# Editing a nanobody against tubulin-specific chaperone A

Tubulin-specific chaperone A holds newly folded beta-tubulin. Our target comes from the budding yeasts, Saccharomycetales, and may cover only part of the protein.

The site is helical. One stretch presents Arg15, Arg18, Glu19, Tyr22 and Tyr23, and another presents Leu53, Glu56, Met60, Glu63 and Lys67.

Target sequence: MAPSKLDIKVKALQRLLREKTYYAKELDKQQKHLDSMKAGEGDEYEIKKQSELVAESKRMIPELEKKIETHKMELRKILDEYKGDENTELARRLI

The binder is a 113-residue nanobody with three binding loops, CDR1 to CDR3.

Starting sequence: QVQLQESGGGLVQAGGSLRLSCAASGNIFRLRNMGWYRQAPGKEREFVAAIIGDDNTDYADSVKGRFTISRDNAKNTVYLQMNSLKPEDTAVYYCASSFGDYWGQGTQVTVSS

Modelled complex:
Amino acid sequence: MAPSKLDIKVKALQRLLREKTYYAKELDKQQKHLDSMKAGEGDEYEIKKQSELVAESKRMIPELEKKIETHKMELRKILDEYKGDENTELARRLI
Amino acid sequence: QVQLQESGGGLVQAGGSLRLSCAASGNIFRLRNMGWYRQAPGKEREFVAAIIGDDNTDYADSVKGRFTISRDNAKNTVYLQMNSLKPEDTAVYYCASSFGDYWGQGTQVTVSS
């Protein structure tokens, strides 16, 4: 059974939202680990590596938010033109 | 800065199985949400499966129950186990990051009757 254009976009947006939740949790864990290493007598090289990991995580979140907004815009256009029989309630809550 | 290479495609009879692999190299931090997509000739690329982190998976309805996505973080590799293959599964299969920033070159899967 072929999925509709609406269903494809809703599911893609839901996956991005789950990914954002995942990376936010990972950033929090990575930051706490870094703080613990600095508060202890962590090895300077290992602290540097952990700091770079935290920095990369921080850069990814705005990029992901931008993709989420793009998907929301595309979903709004689909909904504005939608004349089918599918339930649109979930889609309207996501935008 | 990230490279993805699919392997494991081939010719298989209907009802058979294949396991696809997607090996990643480079800055793999961006690869925590990975997916498999496929494209048959003359058709648009379609979603097949995704994995977020270690165990959050999602599947297209057409493959649910037959395909399984998994990962081996030690090898930086994502897998797609494809069972009970059908002729309509014939396509080029691509692995990709969730951002769509990185795609492999694809691997052909052909399912004959």

Numbering runs sequentially along each chain, not by an antibody scheme. Every structure and binding outcome here is a computer prediction, not a measurement. In each trial, a script makes substitutions in the baseline, the best design so far.

## Trial 1: leucine 31 to phenylalanine, asparagine 33 to isoleucine, serine 98 to glycine

The binder's Asn33 (CDR1) and Ser98 (CDR3) both hydrogen-bond to target Glu19, while Leu31 (CDR1) has no lasting contact. The predicted binding outlook is negative.

The binder shifts, Ile33 lies against target Glu19, Tyr22 and Tyr23, and the other two new residues only graze the surface. Losing both hydrogen bonds to Glu19 is a plausible cost.

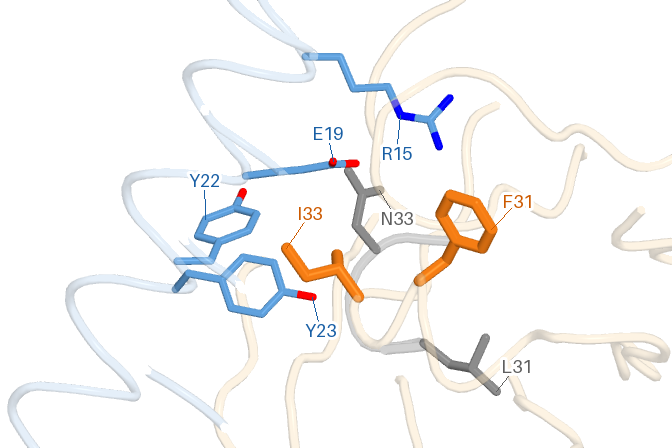
Asparagine 33 to isoleucine and leucine 31 to phenylalanine near target Glu19, Tyr22 and Tyr23, with old side chains gray, new ones orange and target residues blue. In every panel, a dashed line is a polar contact in that particular model; the text follows the consensus of the predictions, so the two can differ.

## Trial 2: phenylalanine 29 to tyrosine, leucine 31 to threonine, phenylalanine 99 to asparagine

Binder Phe29 (CDR1) rests on target Tyr23, Leu53, Ser57 and Met60, and Phe99 (CDR3) on Met60, Leu64 and Lys67. Leu31 has no regular partner. With these substitutions, the binder is predicted to outbind the baseline, and all three carry forward.

Tyr29 meets target Leu53 and Glu56, Asn99 keeps Lys67, and Thr31 stays free. Binder Asn33 also picks up target Tyr22. More polar side chains may suit this charged surface, but the contacts don't explain the gain or single out one substitution.

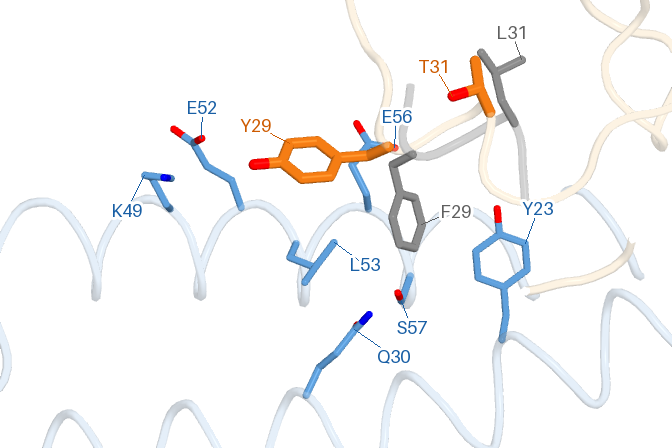
Phenylalanine 29 to tyrosine and leucine 31 to threonine, with target Tyr23, Leu53 and Glu56.

## Trial 3: tyrosine 29 to leucine, arginine 32 to tyrosine, asparagine 99 to valine

Binder Tyr29 touches target Leu53 and Glu56, Arg32 (CDR1) hydrogen-bonds to Tyr22, and Asn99 leans on Lys67. The way I read the prediction, this is a loss for binding.

Leu29 and Val99 both reach target Met60, and Tyr32 spreads over Tyr22, Tyr23 and Glu26 without the hydrogen bond. The extra hydrophobic contact apparently fails to replace the polar groups.

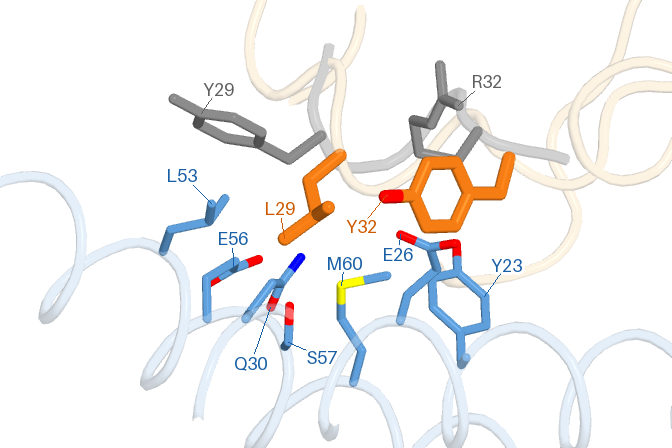
Tyrosine 29 to leucine and arginine 32 to tyrosine, with target Tyr23, Glu26, Leu53 and Met60.

## Trial 4: threonine 31 to phenylalanine

Binder Thr31 makes no consistent contact with the target. Under this substitution, predicted affinity goes down.

Phe31 finds no partner either, so the contacts leave the drop unexplained. A bulky ring might disturb the loop itself.

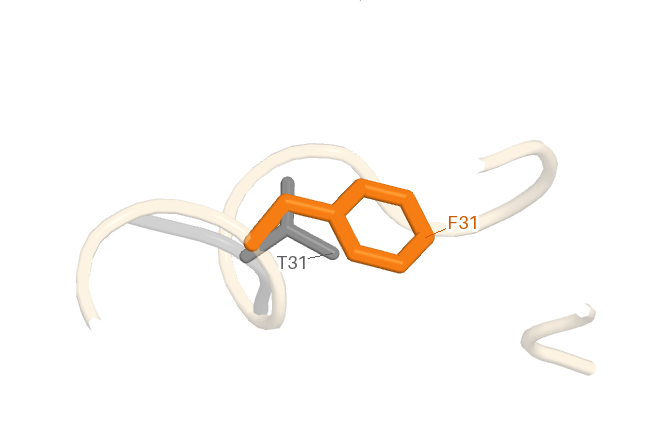
Threonine 31 to phenylalanine, with no target residue near enough to draw.

## Trial 5: asparagine 33 to isoleucine

Binder Asn33 hydrogen-bonds to target Glu19 and also touches Tyr22. Computed against the baseline, the outcome is negative for binding.

Ile33 leaves Glu19 for target Tyr22 and Tyr23. The binder moves, and its Asn27 loses a hydrogen bond to target Glu56. A purely hydrocarbon side chain is probably a poor neighbor for Glu19's charge.

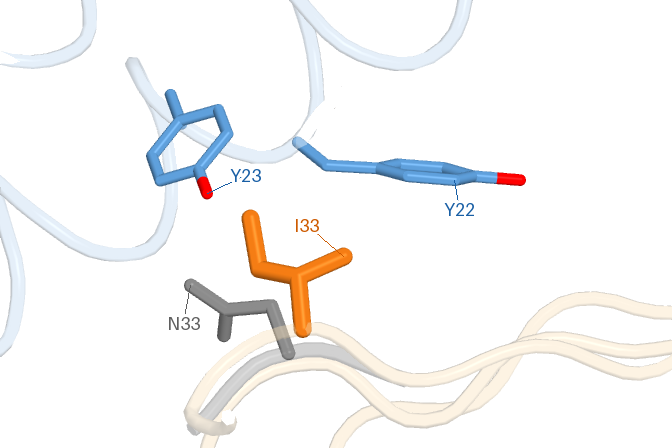
Asparagine 33 to isoleucine beside target Tyr22 and Tyr23, with the old binder laid onto the new pose.

## Trial 6: tyrosine 29 to glycine

The ring of binder Tyr29 lies against target Leu53 and Glu56. The binding outlook for this substitution is likely negative.

Gly29 makes a backbone hydrogen bond to target Tyr23 but has no side chain to cover Leu53. That lost packing probably accounts for the drop.

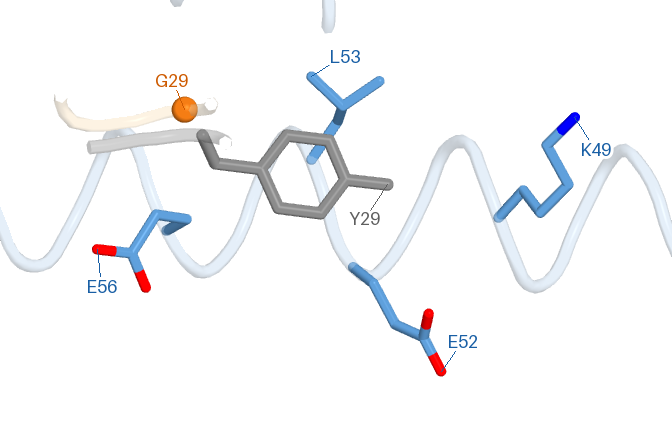
Tyrosine 29 to glycine, with target Leu53 and Glu56.

## Trial 7: tyrosine 29 to isoleucine, isoleucine 52 to leucine, aspartate 101 to glutamate

Binder Tyr29 covers target Leu53 and Glu56, Ile52 (CDR2) touches Glu19 and Tyr22, and Asp101 (CDR3) forms a salt bridge with Lys67. With these in place, the modelled binder falls far short of the baseline.

No reliable pose emerges, so there are no new contacts to read. Two of the substitutions look conservative, but shape and reach may matter as much as chemical class.

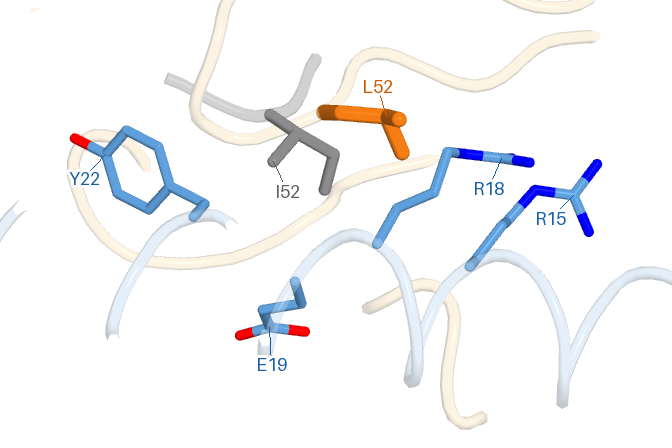
Isoleucine 52 to leucine, with target Arg15, Arg18, Glu19 and Tyr22.

## Trial 8: aspartate 101 to asparagine

Binder Asp101 pairs with target Lys67, though it also sits near the negative Glu63. As I see it, the prediction is a large loss for binding.

The binder can no longer be placed with confidence. Asparagine keeps the size and removes the charge, which suggests that attraction to Lys67 outweighs repulsion from Glu63.

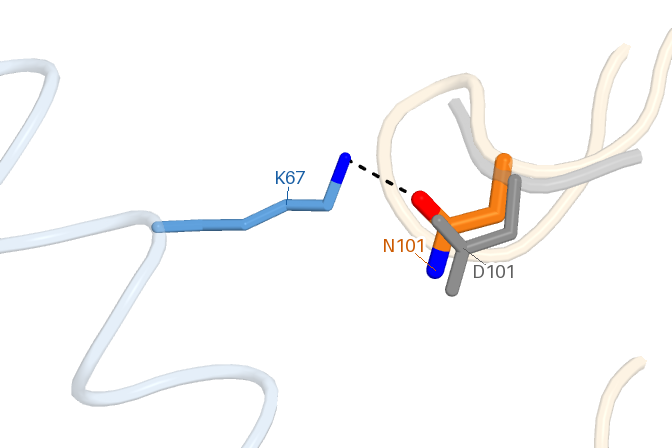
Aspartate 101 to asparagine, with target Lys67.

## Trial 9: aspartate 58 to asparagine, serine 98 to proline, asparagine 99 to serine

Binder Asp58 (CDR2) makes salt bridges to target Arg15 and Arg18, Ser98 hydrogen-bonds to Glu19, and Asn99 contacts Lys67. Under these substitutions, expected affinity drops steeply.

The pose becomes uncertain. Removing a charge and a hydroxyl could be responsible, as could proline's constraint on CDR3.

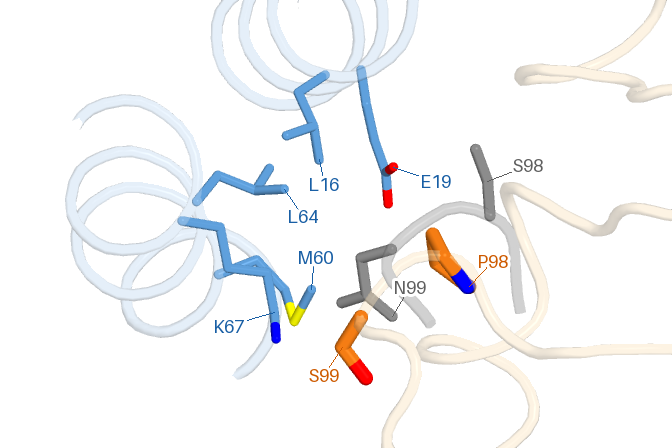
Asparagine 99 to serine and serine 98 to proline near target Glu19 and Lys67, with the variant laid onto the earlier pose.

## Trial 10: tyrosine 29 to methionine, arginine 32 to tyrosine, isoleucine 52 to glutamate

Binder Tyr29 meets target Leu53 and Glu56, while Arg32 and Ile52 flank Tyr22, with Ile52 also touching Glu19. Against the baseline, the computed outcome is strongly negative for binding.

No convincing complex forms. Glu52 would bring a negative charge beside target Glu19, one possible cause among three.

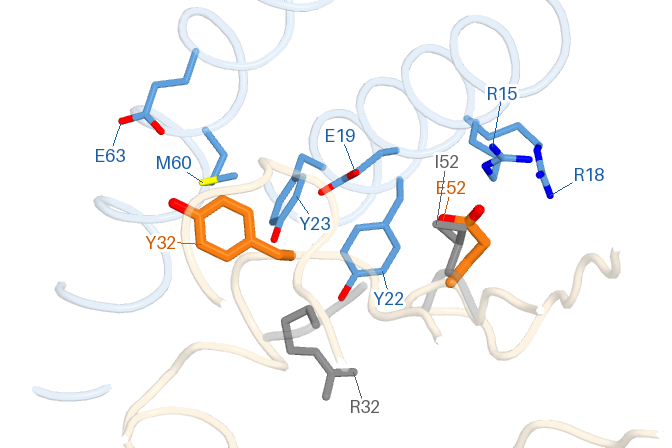
Arginine 32 to tyrosine and isoleucine 52 to glutamate near target Arg18, Glu19 and Tyr22, with the variant laid onto the earlier pose.

## Trial 11: arginine 30 to glycine, asparagine 33 to valine, isoleucine 52 to proline

Binder Arg30 (CDR1) bridges target Glu56 and Glu63 and lies on Met60. Asn33 and Ile52 share target Glu19 and Tyr22. The predicted binding outlook is very negative.

There is no dependable pose. Stripping two salt bridges while altering two neighbors of Glu19 probably leaves too little to hold the binder.

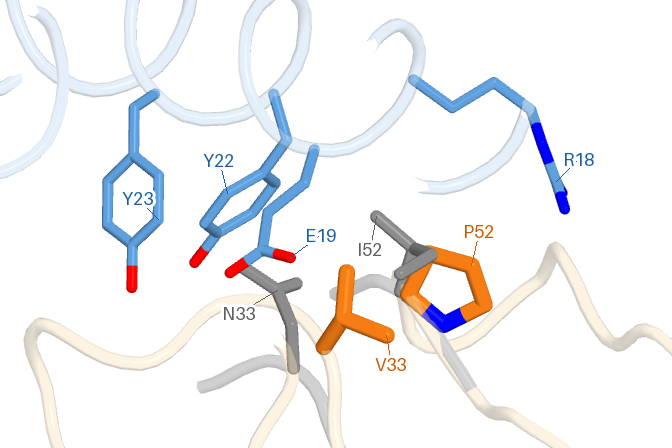
Asparagine 33 to valine and isoleucine 52 to proline near target Glu19 and Tyr22, with the variant laid onto the earlier pose.

## Trial 12: asparagine 33 to threonine

Binder Asn33 touches both target Glu19, through a hydrogen bond, and Tyr22. With threonine in place, the binder is predicted to underperform the baseline.

Thr33 keeps the bond to Glu19 but loses Tyr22, whereas isoleucine on its own kept Tyr22 and lost Glu19. Asparagine seems to have the polarity and reach to serve both.

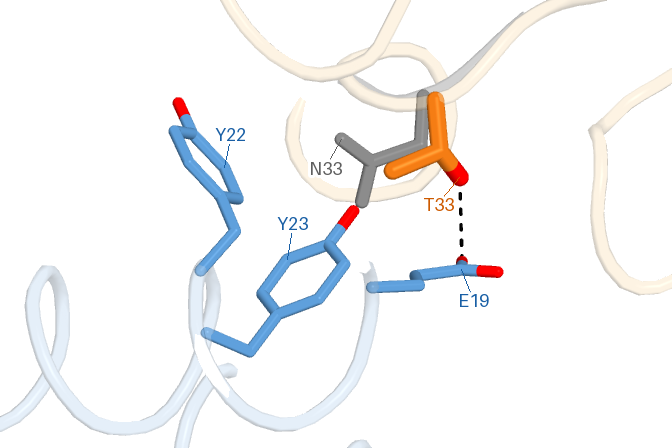
Asparagine 33 to threonine, with target Glu19, Tyr22 and Tyr23.

## Trial 13: asparagine 56 to tyrosine

Binder Asn56 (CDR2) only brushes target Arg18. My reading of the prediction is a gain for binding, and Tyr56 joins the baseline.

The new ring rests on Arg18, and aromatic faces pair well with arginine's flat, charged tip, which likely explains the gain. Nearby, binder Ile52 trades target Tyr22 for Arg15 and Arg18, and binder Asp58 gives up its salt bridge to Arg18.

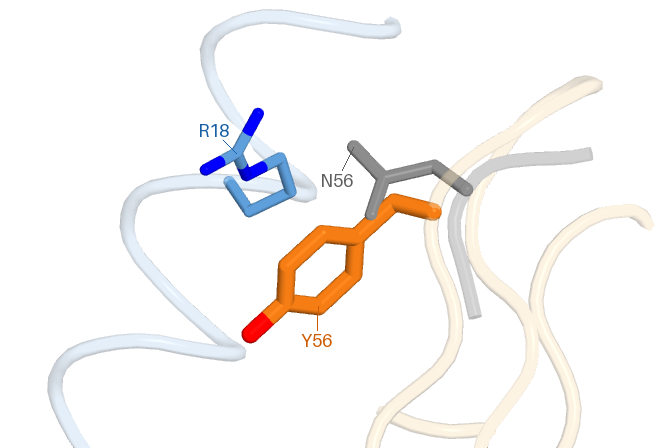
Asparagine 56 to tyrosine, with target Arg18.

## Trial 14: arginine 30 to glutamate, glycine 53 to alanine, tyrosine 56 to glutamate

Binder Arg30 pairs with target Glu56 and Glu63, Gly53 (CDR2) grazes Tyr22, and Tyr56 covers Arg18. Under these substitutions, modelled affinity falls sharply.

The binder finds no trustworthy placement. Its new Glu30 would face two target glutamates, making repulsion a natural suspect, though the lost ring may also count.

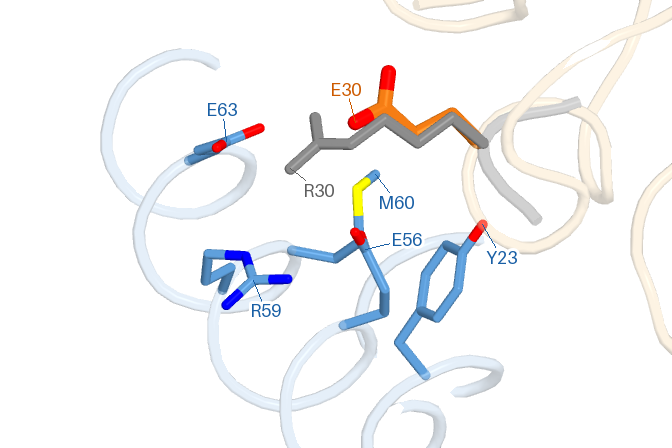
Arginine 30 to glutamate near target Glu56, Arg59 and Glu63, with the variant laid onto the earlier pose.

## Trial 15: tyrosine 29 to phenylalanine, arginine 30 to aspartate, asparagine 33 to phenylalanine

In this baseline, binder Tyr29 hydrogen-bonds to target Gln30 and Ser57. Arg30 holds target Glu56 and Glu63, and Asn33 touches Glu19 and Tyr22. The computed comparison is heavily negative for binding.

Again the pose is unresolved. Reversing the charge at binder position 30 could do this, but so might losing the hydroxyl at 29 or crowding 33.

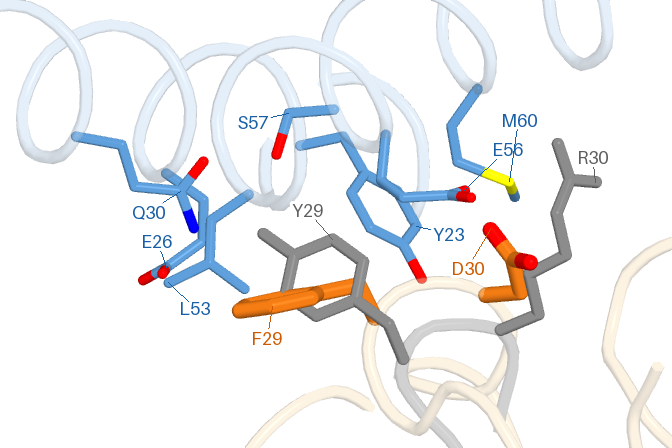
Tyrosine 29 to phenylalanine and arginine 30 to aspartate near target Gln30, Glu56 and Ser57, with the variant laid onto the earlier pose.

## Trial 16: tyrosine 29 to histidine, aspartate 58 to lysine, serine 98 to glycine

Binder Tyr29 hydrogen-bonds to target Tyr23, Gln30 and Ser57, Asp58 pairs with Arg15, and Ser98 bonds to Glu19. The expected binding outlook is very poor.

No clear binding mode survives. Lys58 would set a positive charge against target Arg15, although this trial cannot separate that from the other changes.

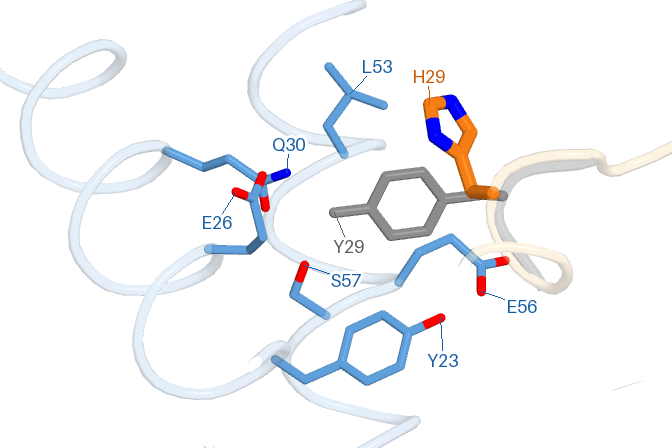
Tyrosine 29 to histidine near target Tyr23, Gln30 and Ser57, with the variant laid onto the earlier pose.

## Trial 17: tyrosine 56 to glycine, serine 98 to glycine, aspartate 101 to serine

Binder Tyr56, Ser98 and Asp101 engage target Arg18, Glu19 and Lys67, respectively. With all three replaced, the binder is predicted to trail the baseline by a wide margin.

Gly56 loses contact, while Gly98 and Ser101 merely skim their old partners. Giving up a ring contact, a hydrogen bond and a salt bridge together probably explains the fall.

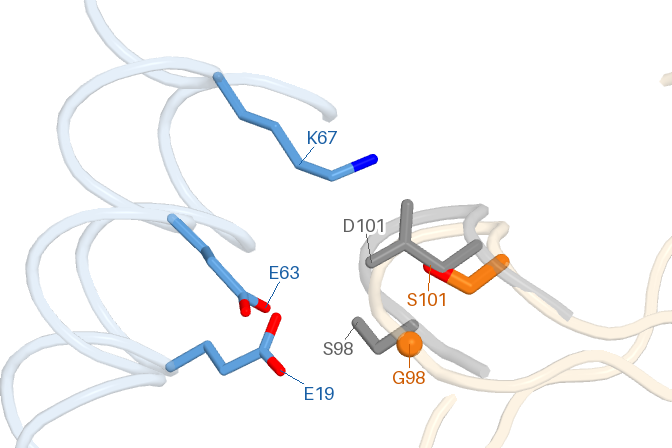
Aspartate 101 to serine and serine 98 to glycine, with target Glu19, Glu63 and Lys67.

## Trial 18: isoleucine 28 to proline, arginine 32 to glycine, isoleucine 52 to phenylalanine

Binder Ile28 (CDR1) has no steady partner, Arg32 lies on target Tyr22, and Ile52 touches Arg15, Arg18 and Glu19. I read the prediction as a major loss for binding.

Phe52 keeps the same partners, Pro28 stays free, and Gly32 only brushes target Tyr23. The lost contact with Tyr22 may matter, as may proline and glycine reshaping CDR1.

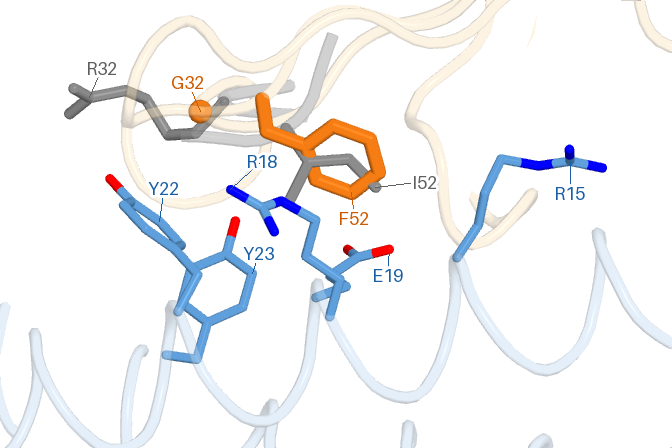
Isoleucine 52 to phenylalanine and arginine 32 to glycine, with target Arg15, Arg18, Glu19 and Tyr22.

## What this target wants

The best design comes from trial 13 and differs from the start at Tyr29, Thr31, Tyr56 and Asn99. It is predicted to bind far better than the start, with moderate confidence in its interface.

Final sequence: QVQLQESGGGLVQAGGSLRLSCAASGNIYRTRNMGWYRQAPGKEREFVAAIIGDDYTDYADSVKGRFTISRDNAKNTVYLQMNSLKPEDTAVYYCASSNGDYWGQGTQVTVSS

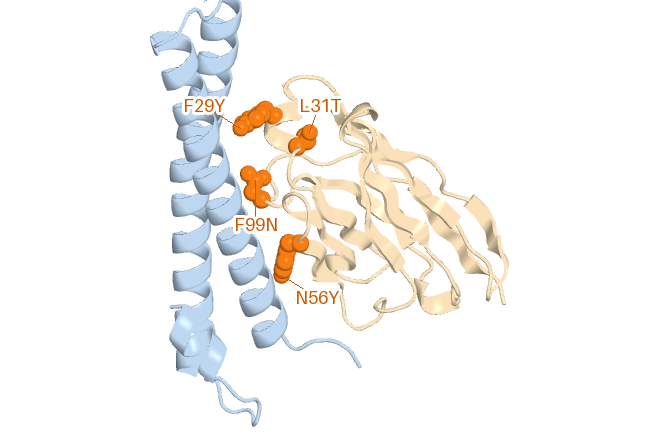
The final complex, with the target pale blue, the binder pale orange and side chains that differ from the start as orange spheres.

The predictions favor matched charges across the site: binder Arg30 against target Glu56 and Glu63, Asp58 against Arg15, and Asp101 against Lys67. Only Asp101 is tested alone, so its case is the firmest. In the framework, binder Phe47 also meets target Arg15, and Asp61 pairs with Lys11.

They favor tyrosine at binder position 56, covering target Arg18, and at 29, where packing on Leu53 combines with hydrogen bonds to Gln30 and Ser57. Around target Glu19 and Tyr22, they favor the binder's small polar Asn33, Ser98 and Asn99, flanked by Arg32 and Ile52, though only Asn33 is tested in isolation.

What they disfavor is removing or reversing the paired charges, putting a hydrophobic residue at binder position 33, adding bulk at 31, and trimming contact side chains to glycine.